The starting design is an 89-residue minibinder that lays a β-strand along the edge of a target strand and rests two helices against a neighbouring target helix. Its target is a DNA-binding LacI/PurR family transcriptional regulator from Parageobacillus toebii, possibly just one domain of it.

Target sequence: MQEHGIYDEKFVYLNEWSTASGYQTMKEILTQSDIPTAFFVASDPLAIGALRAIHEEGLSAPDDISIVSFNDIEIAEYVNPPLTTIKVYTEQMGRTAVNLLIDRLNGREIPMKVVLPTKLIVRKSCGCDS

Starting binder sequence: MRERERAFEFRFSDDEMVDILKDALKYLEERLEPDPSNGGDGSETRRLWRLLRELLFDDIEFRAYVEFDDNNIDVYVEIYVDVDIDDDD

The predicted pose of the binder on its target:
Amino acid sequence: MQEHGIYDEKFVYLNEWSTASGYQTMKEILTQSDIPTAFFVASDPLAIGALRAIHEEGLSAPDDISIVSFNDIEIAEYVNPPLTTIKVYTEQMGRTAVNLLIDRLNGREIPMKVVLPTKLIVRKSCGCDS
Amino acid sequence: MRERERAFEFRFSDDEMVDILKDALKYLEERLEPDPSNGGDGSETRRLWRLLRELLFDDIEFRAYVEFDDNNIDVYVEIYVDVDIDDDD
């Protein structure tokens, strides 16, 4: 399995947490002469802002710029293009954290780490062929 | 990034953390229903929520690890509780 646009290109990591911040950051990147062709964006709201900036410059995802984002919020499937993103099982994360805390209050004395999987939800923003 | 293990670590924002725990606490409320003679849902739920909020900044960490390789993106989330390591910030 190959992730063509993701593998061969420079990745840029966007870690601001608002849609406006992703838009402004992408607008600034697009003024540069050496634009990365693939981005991992640390949240769906950032990616949505970035997509707007890409479209305003007459470019498109995935053809010009590939986007993979994070969190799989409800609107990710309804934006244009529909957003390839990583589903995080936030309800289980919260339950696990609270249960570990209750366990601590009931006598556990050692620290614990729990690792949860995620799932890549492939849509249209990344150019991934399956 | 190529020099560094092909992995990124990042944290959820405080607002995202509150949202994650709010839904989970509501669910846990239903499972931790206190003694019915206590009115059902008042003091114990508020106490638990208060404890979770206080411990959120000190004792609970959610971290995401994103690994890139030539063909895949692998992402895992770690939940670390009881981080009594004082130099974690």

All structures and outcomes here are computed rather than measured, with each substitution's effect inferred from how a predictive model rates the interface.

In the binder's third strand, Val77, Ile79 and Val81 form backbone hydrogen bonds with target Leu116, Val114 and Met112. Binder Phe10, Phe12 and Val75 gather around target Phe70, while binder Phe12, Ile20, Phe62, Val77 and Ile79 surround target Met93. Farther along that target helix, Leu101 meets the binder's Leu52, Leu55 and Ile60. Each variant is built on the running best and compared with it, beginning with this design.

What happens when the binder takes Phe12→Trp/Phe62→Asn? The modelled interaction gets much weaker. Phe12, in a loop, lies against target Phe70 and Met93, and Phe62, in the second strand, covers target Met93 and Ala97. The variant has no reliable placement, so its new contacts cannot be read. Tryptophan may crowd one site, or asparagine may be too polar for the other, but the pair does not separate these possibilities.

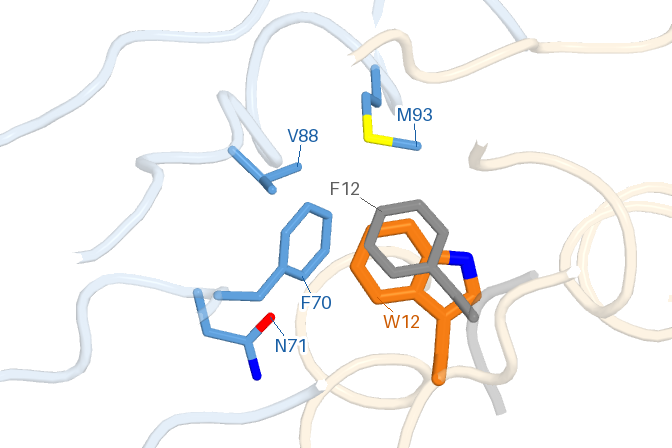
Phe12→Trp near target Phe70, Val88 and Met93, with the old side chain gray, the new one orange and target residues blue. These views use one predicted model apiece and draw its polar contacts as dashes; the text counts only contacts that most of the models share.

What does Ile20→Asn do in the binder's first helix? It greatly weakens the modelled interaction. Isoleucine rests on target Thr90 and Met93, and with asparagine the binding position becomes uncertain. Burying an amide is costly unless it finds hydrogen-bond partners, so this spot probably needs a nonpolar side chain.

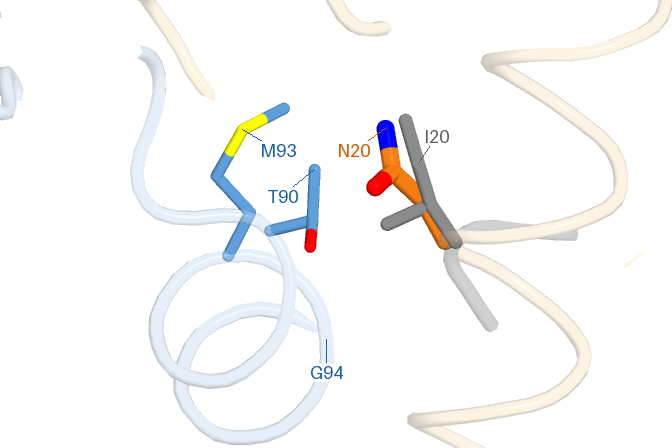
Ile20→Asn beside target Thr90, Met93 and Gly94.

How about Asn71→Asp, in a binder loop? The modelled interaction stays about the same. Asparagine only grazes target Glu3, and aspartate only grazes target Ile6 and Tyr7. Contacts appear elsewhere, including a salt bridge from binder Asp59 to target Arg104, without a net benefit. The starting design remains the running best.

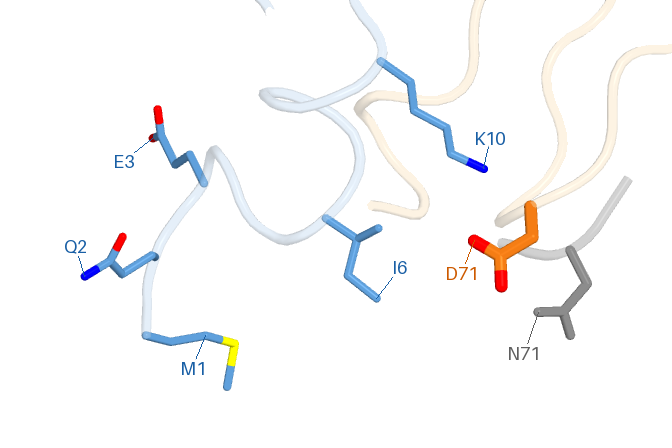
Binder Asn71→Asp near target Glu3, Ile6 and Lys10.

Does the binder respond to Asp82→Ser, just past its third strand? The modelled interaction is essentially unchanged. Aspartate brushes target Arg104 and Pro111, whereas serine keeps no consistent contact. An acid near an arginine can look important, but this one seems to contribute little. Serine is not kept.

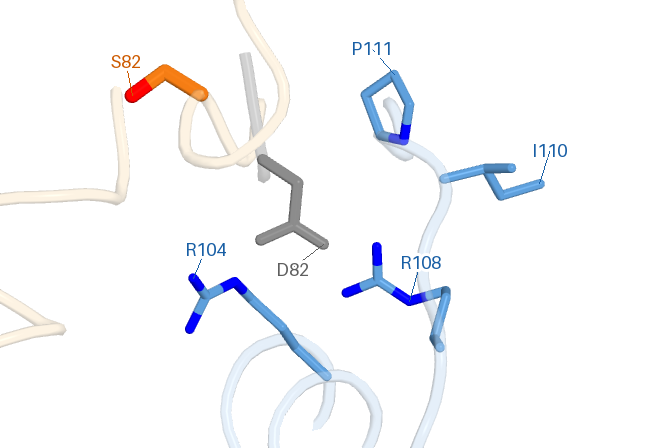
Asp82→Ser near target Arg104, Ile110 and Pro111.

What follows from Val77→Trp in the binder's third strand? The modelled interaction becomes far weaker. Valine touches target Met93 while its backbone pairs with target Leu116, and the tryptophan variant cannot be placed with confidence. Both residues are hydrophobic, so size is the likely problem: a bulky indole could hold the paired strands apart.

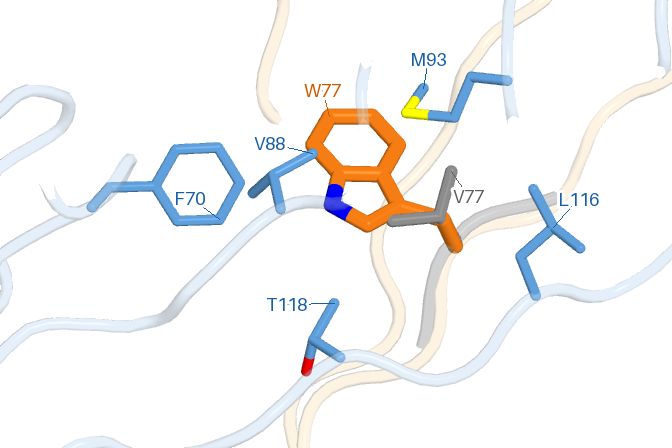
Val77→Trp among target Phe70, Met93, Leu116 and Thr118.

Where does Leu32→Phe, in the binder's first helix, leave things? The modelled interaction holds level. Leucine has no lasting contact with the target, while phenylalanine reaches target Ile102. Meanwhile binder Phe10 loses touch with target Tyr13, so the gain and loss may offset each other. Leucine stays.

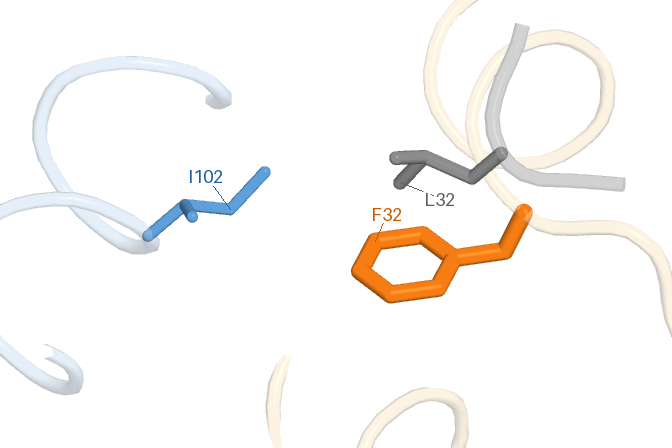
Leu32→Phe next to target Ile102.

And Ile20→Gln in the binder? The modelled interaction weakens sharply. Isoleucine's packing against target Thr90 and Met93 again gives way to an uncertain placement. Glutamine is longer and more flexible than asparagine, yet fares similarly, which suggests that the trouble lies in trading a branched hydrocarbon for a polar amide.

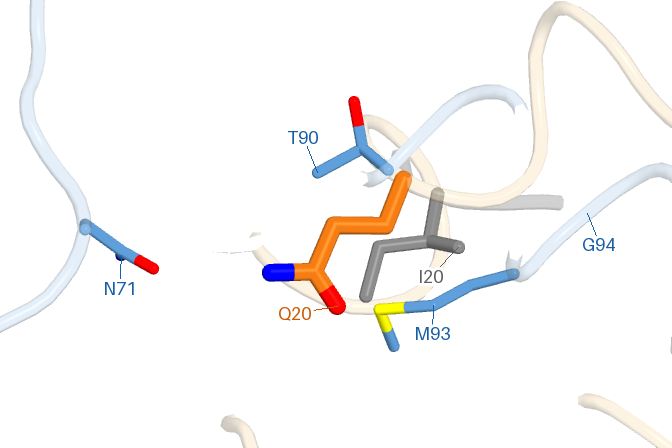
Ile20→Gln near target Asn71, Thr90 and Met93.

What about the binder substitution Asn71→Glu? It makes no real difference to the modelled interaction. The faint contact with target Glu3 disappears, and glutamate finds no regular partner. Added contacts elsewhere, such as a hydrogen bond from binder Arg31 to target Asn99, bring no overall gain. This loop position appears to tolerate either acid, and asparagine is retained.

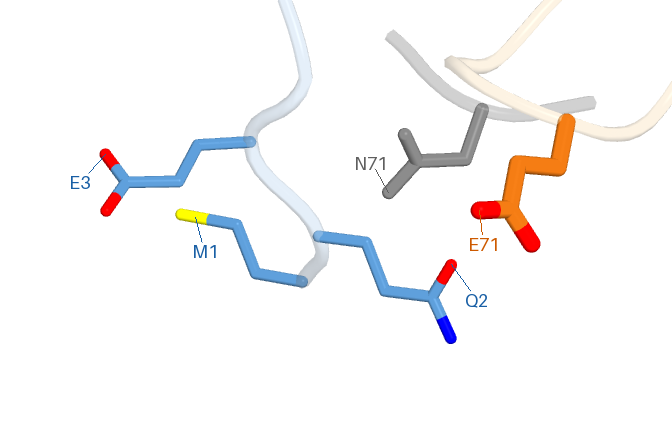
Binder Asn71→Glu near target Met1, Gln2 and Glu3.

How does the binder fare with Phe62→His? The modelled interaction gets weaker. Phenylalanine covers target Met93 and Ala97, while the histidine variant has no dependable position on the target. Histidine keeps a ring, but a smaller, more polar one that probably suits this greasy patch less well. That fits the earlier variant carrying Asn62, though it does not show which substitution caused that loss.

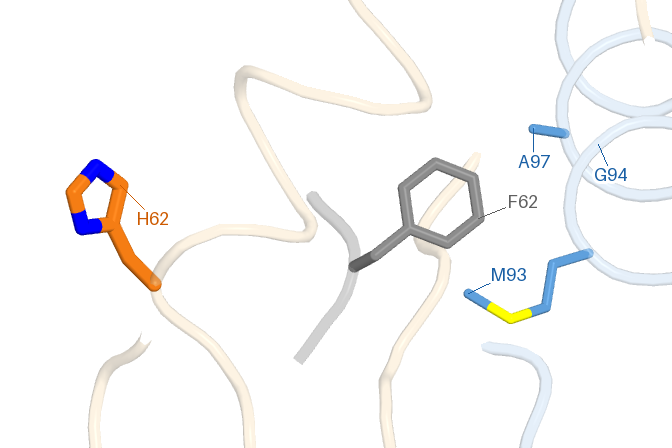
Phe62→His near target Met93, Gly94 and Ala97, with the variant laid onto the earlier design's pose.

What comes of reversing a charge in a binder loop with Arg11→Glu? The modelled interaction gets stronger, and this variant becomes the running best. Neither side chain holds a contact with the target. The gains lie elsewhere: binder Arg31 hydrogen-bonds to target Asn99, binder Ile73 meets target Phe40, and binder Val77 packs against target Leu116. The effect may be indirect, through charge or loop shape, but the contacts do not establish a cause.

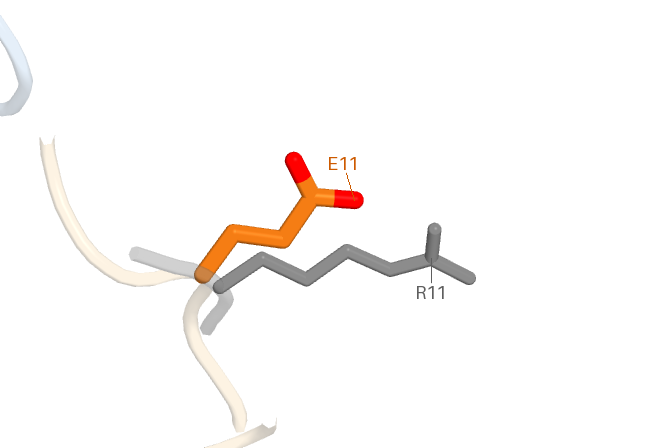
Arg11→Glu, with no target residue close enough to be drawn.

With Glu11 in place, what does Phe8→Tyr do in the binder's first strand? It strengthens the modelled interaction and is carried forward. In the running best, Phe8 leans on target Phe11, but tyrosine has no firm contact in this variant. Binder Asp23 gains packing against target Thr90, while binder Ala64 and Ile79 lose theirs against target Phe70 and Leu116. A hydroxyl could suit a partly exposed site, though these contacts leave the improvement unexplained.

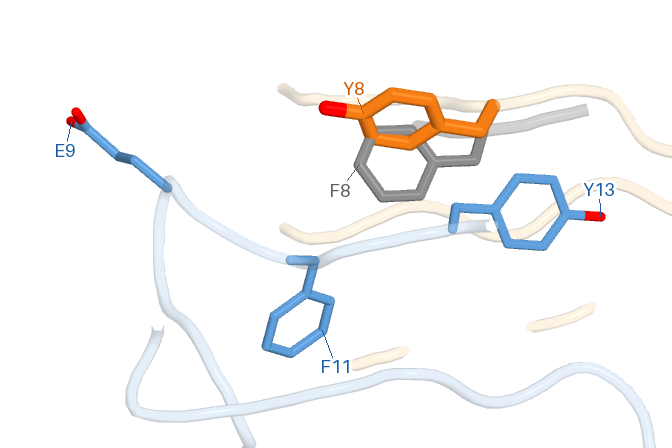
Phe8→Tyr near target Glu9, Phe11 and Tyr13.

Does Asp15→Glu matter in the binder's first helix? The modelled interaction hardly moves. Neither acid engages the target consistently here, so lengthening the side chain while keeping its charge probably changes little that the target senses. Aspartate stays.

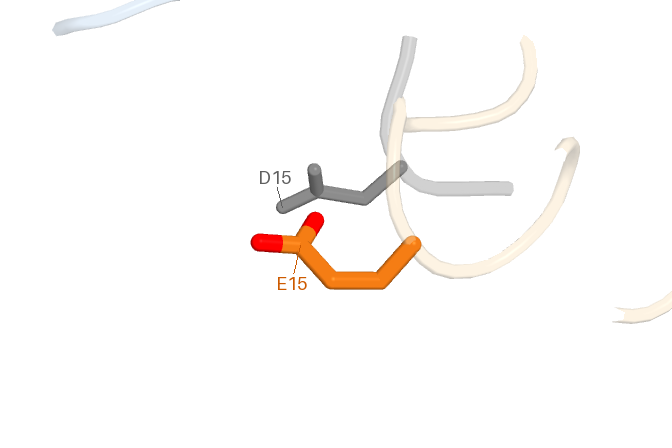
Asp15→Glu, with no target residue near enough to be shown.

What of Asp23→Ala/Lys26→Arg, both in that same binder helix? The modelled interaction comes out much as before. Asp23 packs against target Thr90 and Glu91, hydrogen-bonding to the former and to the backbone of the latter. Alanine keeps only the packing on Glu91. Arg26, however, forms a salt bridge with Glu91, where lysine had no stable partner. One polar link may compensate for the others, and the pair is not adopted.

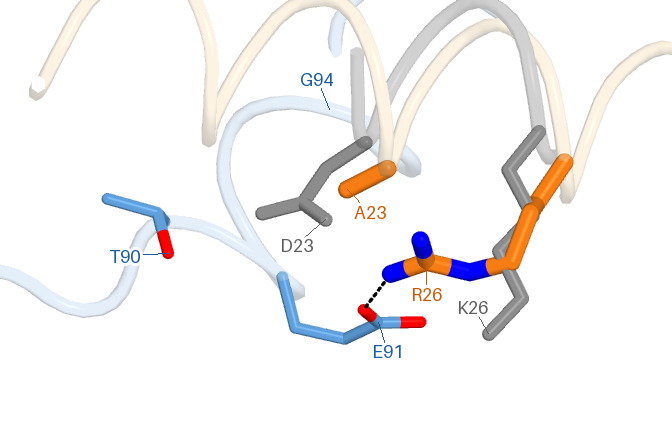
Asp23→Ala/Lys26→Arg near target Thr90, Glu91 and Gly94.

How does Glu16→Ala/Trp49→His play out, with a substitution in each binder helix? The modelled interaction grows stronger, and both enter the running best. Glu16 lies against target Phe70 and Asn71, whereas alanine touches only Asn71. Position 49 stays clear of the target with either side chain. Binder Asp15 now hydrogen-bonds to target Asn71, and binder Glu78 and Tyr80 gain packing on target Val115 and Pro111, although binder Phe12 slips off target Met93. Removing a charge beside an aromatic ring might help, but neither substitution can be credited alone.

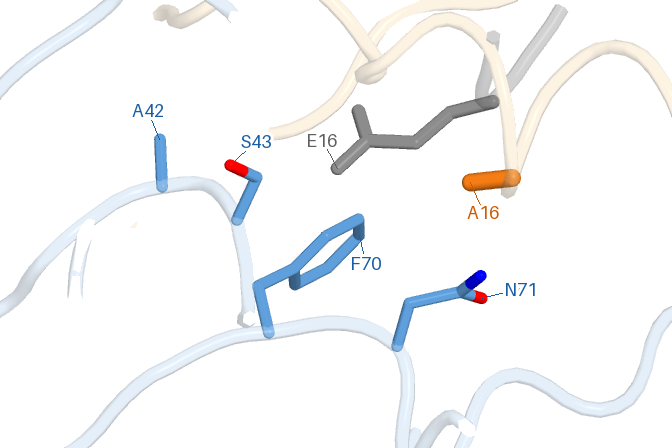
Glu16→Ala near target Ala42, Ser43, Phe70 and Asn71.

What is the effect of Phe12→Asp in the binder? The modelled interaction is much weaker. Phenylalanine packs against target Phe70, while aspartate makes no sustained contact. Nearby binder Phe10 also loses target Phe40 and Ala42, and gains elsewhere, including the salt bridge from binder Asp59 to target Arg104, do not make up the loss. A small charged group probably cannot support this aromatic cluster, so Phe12 stays.

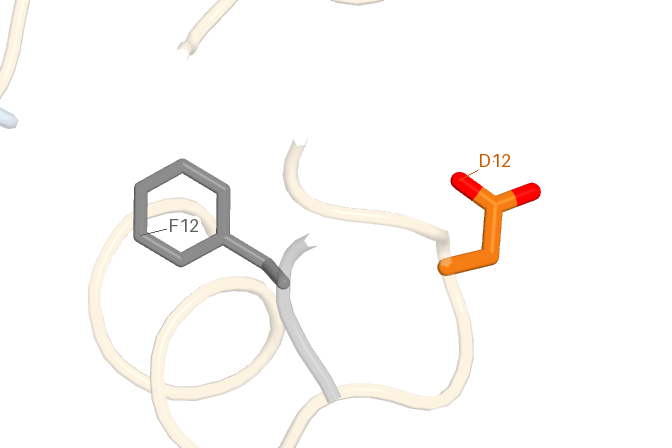
Phe12→Asp, with the old binder laid onto the new pose and no target residue close enough to be drawn.

What happens with Ile60→Val, in the loop after the binder's second helix? The modelled interaction gets stronger, and valine is kept. In the running best, isoleucine touches target Ala97, while valine touches both Ala97 and Leu101. Binder Ile79 regains target Leu116, as binder Tyr8 and Phe68 lose contact with target Tyr7. Valine is still branched and nonpolar but one carbon smaller, which may let the loop settle more snugly against the target helix.

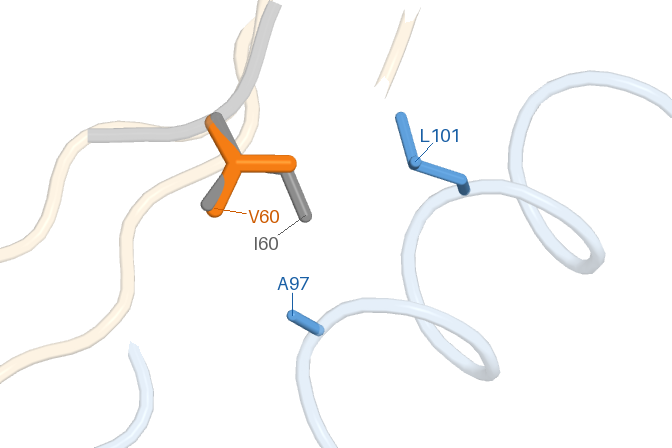
Ile60→Val beside target Ala97 and Leu101.

This variant is the overall best, carrying Phe8→Tyr/Arg11→Glu/Glu16→Ala/Trp49→His/Ile60→Val. Its modelled interaction is far stronger than the starting design's, and its interface is predicted with confidence.

Final binder sequence: MRERERAYEFEFSDDAMVDILKDALKYLEERLEPDPSNGGDGSETRRLHRLLRELLFDDVEFRAYVEFDDNNIDVYVEIYVDVDIDDDD

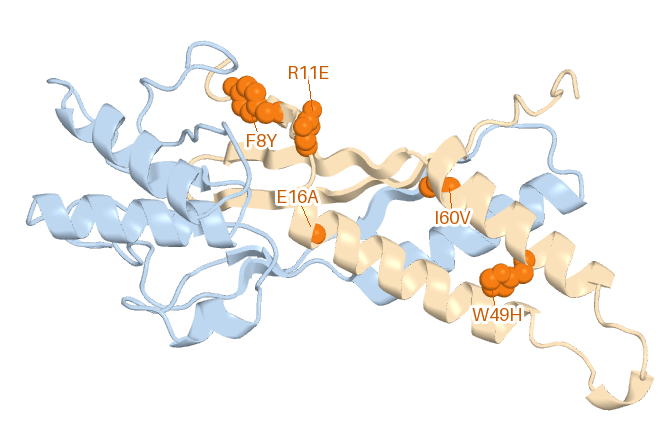
The whole final complex, with the target pale blue, the binder pale orange and the side chains that differ from the start as orange spheres.

So what does this target want from a binder? The predictions favor a strand paired with target Met112 through Thr118, backed by close hydrophobic packing around target Phe70, Met93 and Ala97. On the binder, that means phenylalanine at 12 and 62, a branched nonpolar residue at 20, and compact valines at 60 and 77. Binder Phe10, Leu52, Leu55, Val75, Ile79 and Val81 extend this surface, though they were never varied.

Around that core, the final model places polar links from binder Asp15 and Asp19 to target Asn71, Asp23 to target Thr90, Tyr27 and Arg31 to target Asn99, Asp59 to target Arg104, and Glu78 to target Lys113. The predictions also favor binder Tyr8, Glu11 and the Ala16/His49 pair, for less certain reasons, and are indifferent to the substitutions tried at binder positions 15, 32, 71 and 82. They disfavor amides at 20, histidine at 62, aspartate at 12 and tryptophan at 77, which suggests keeping polar groups and excess bulk out of the hydrophobic centre.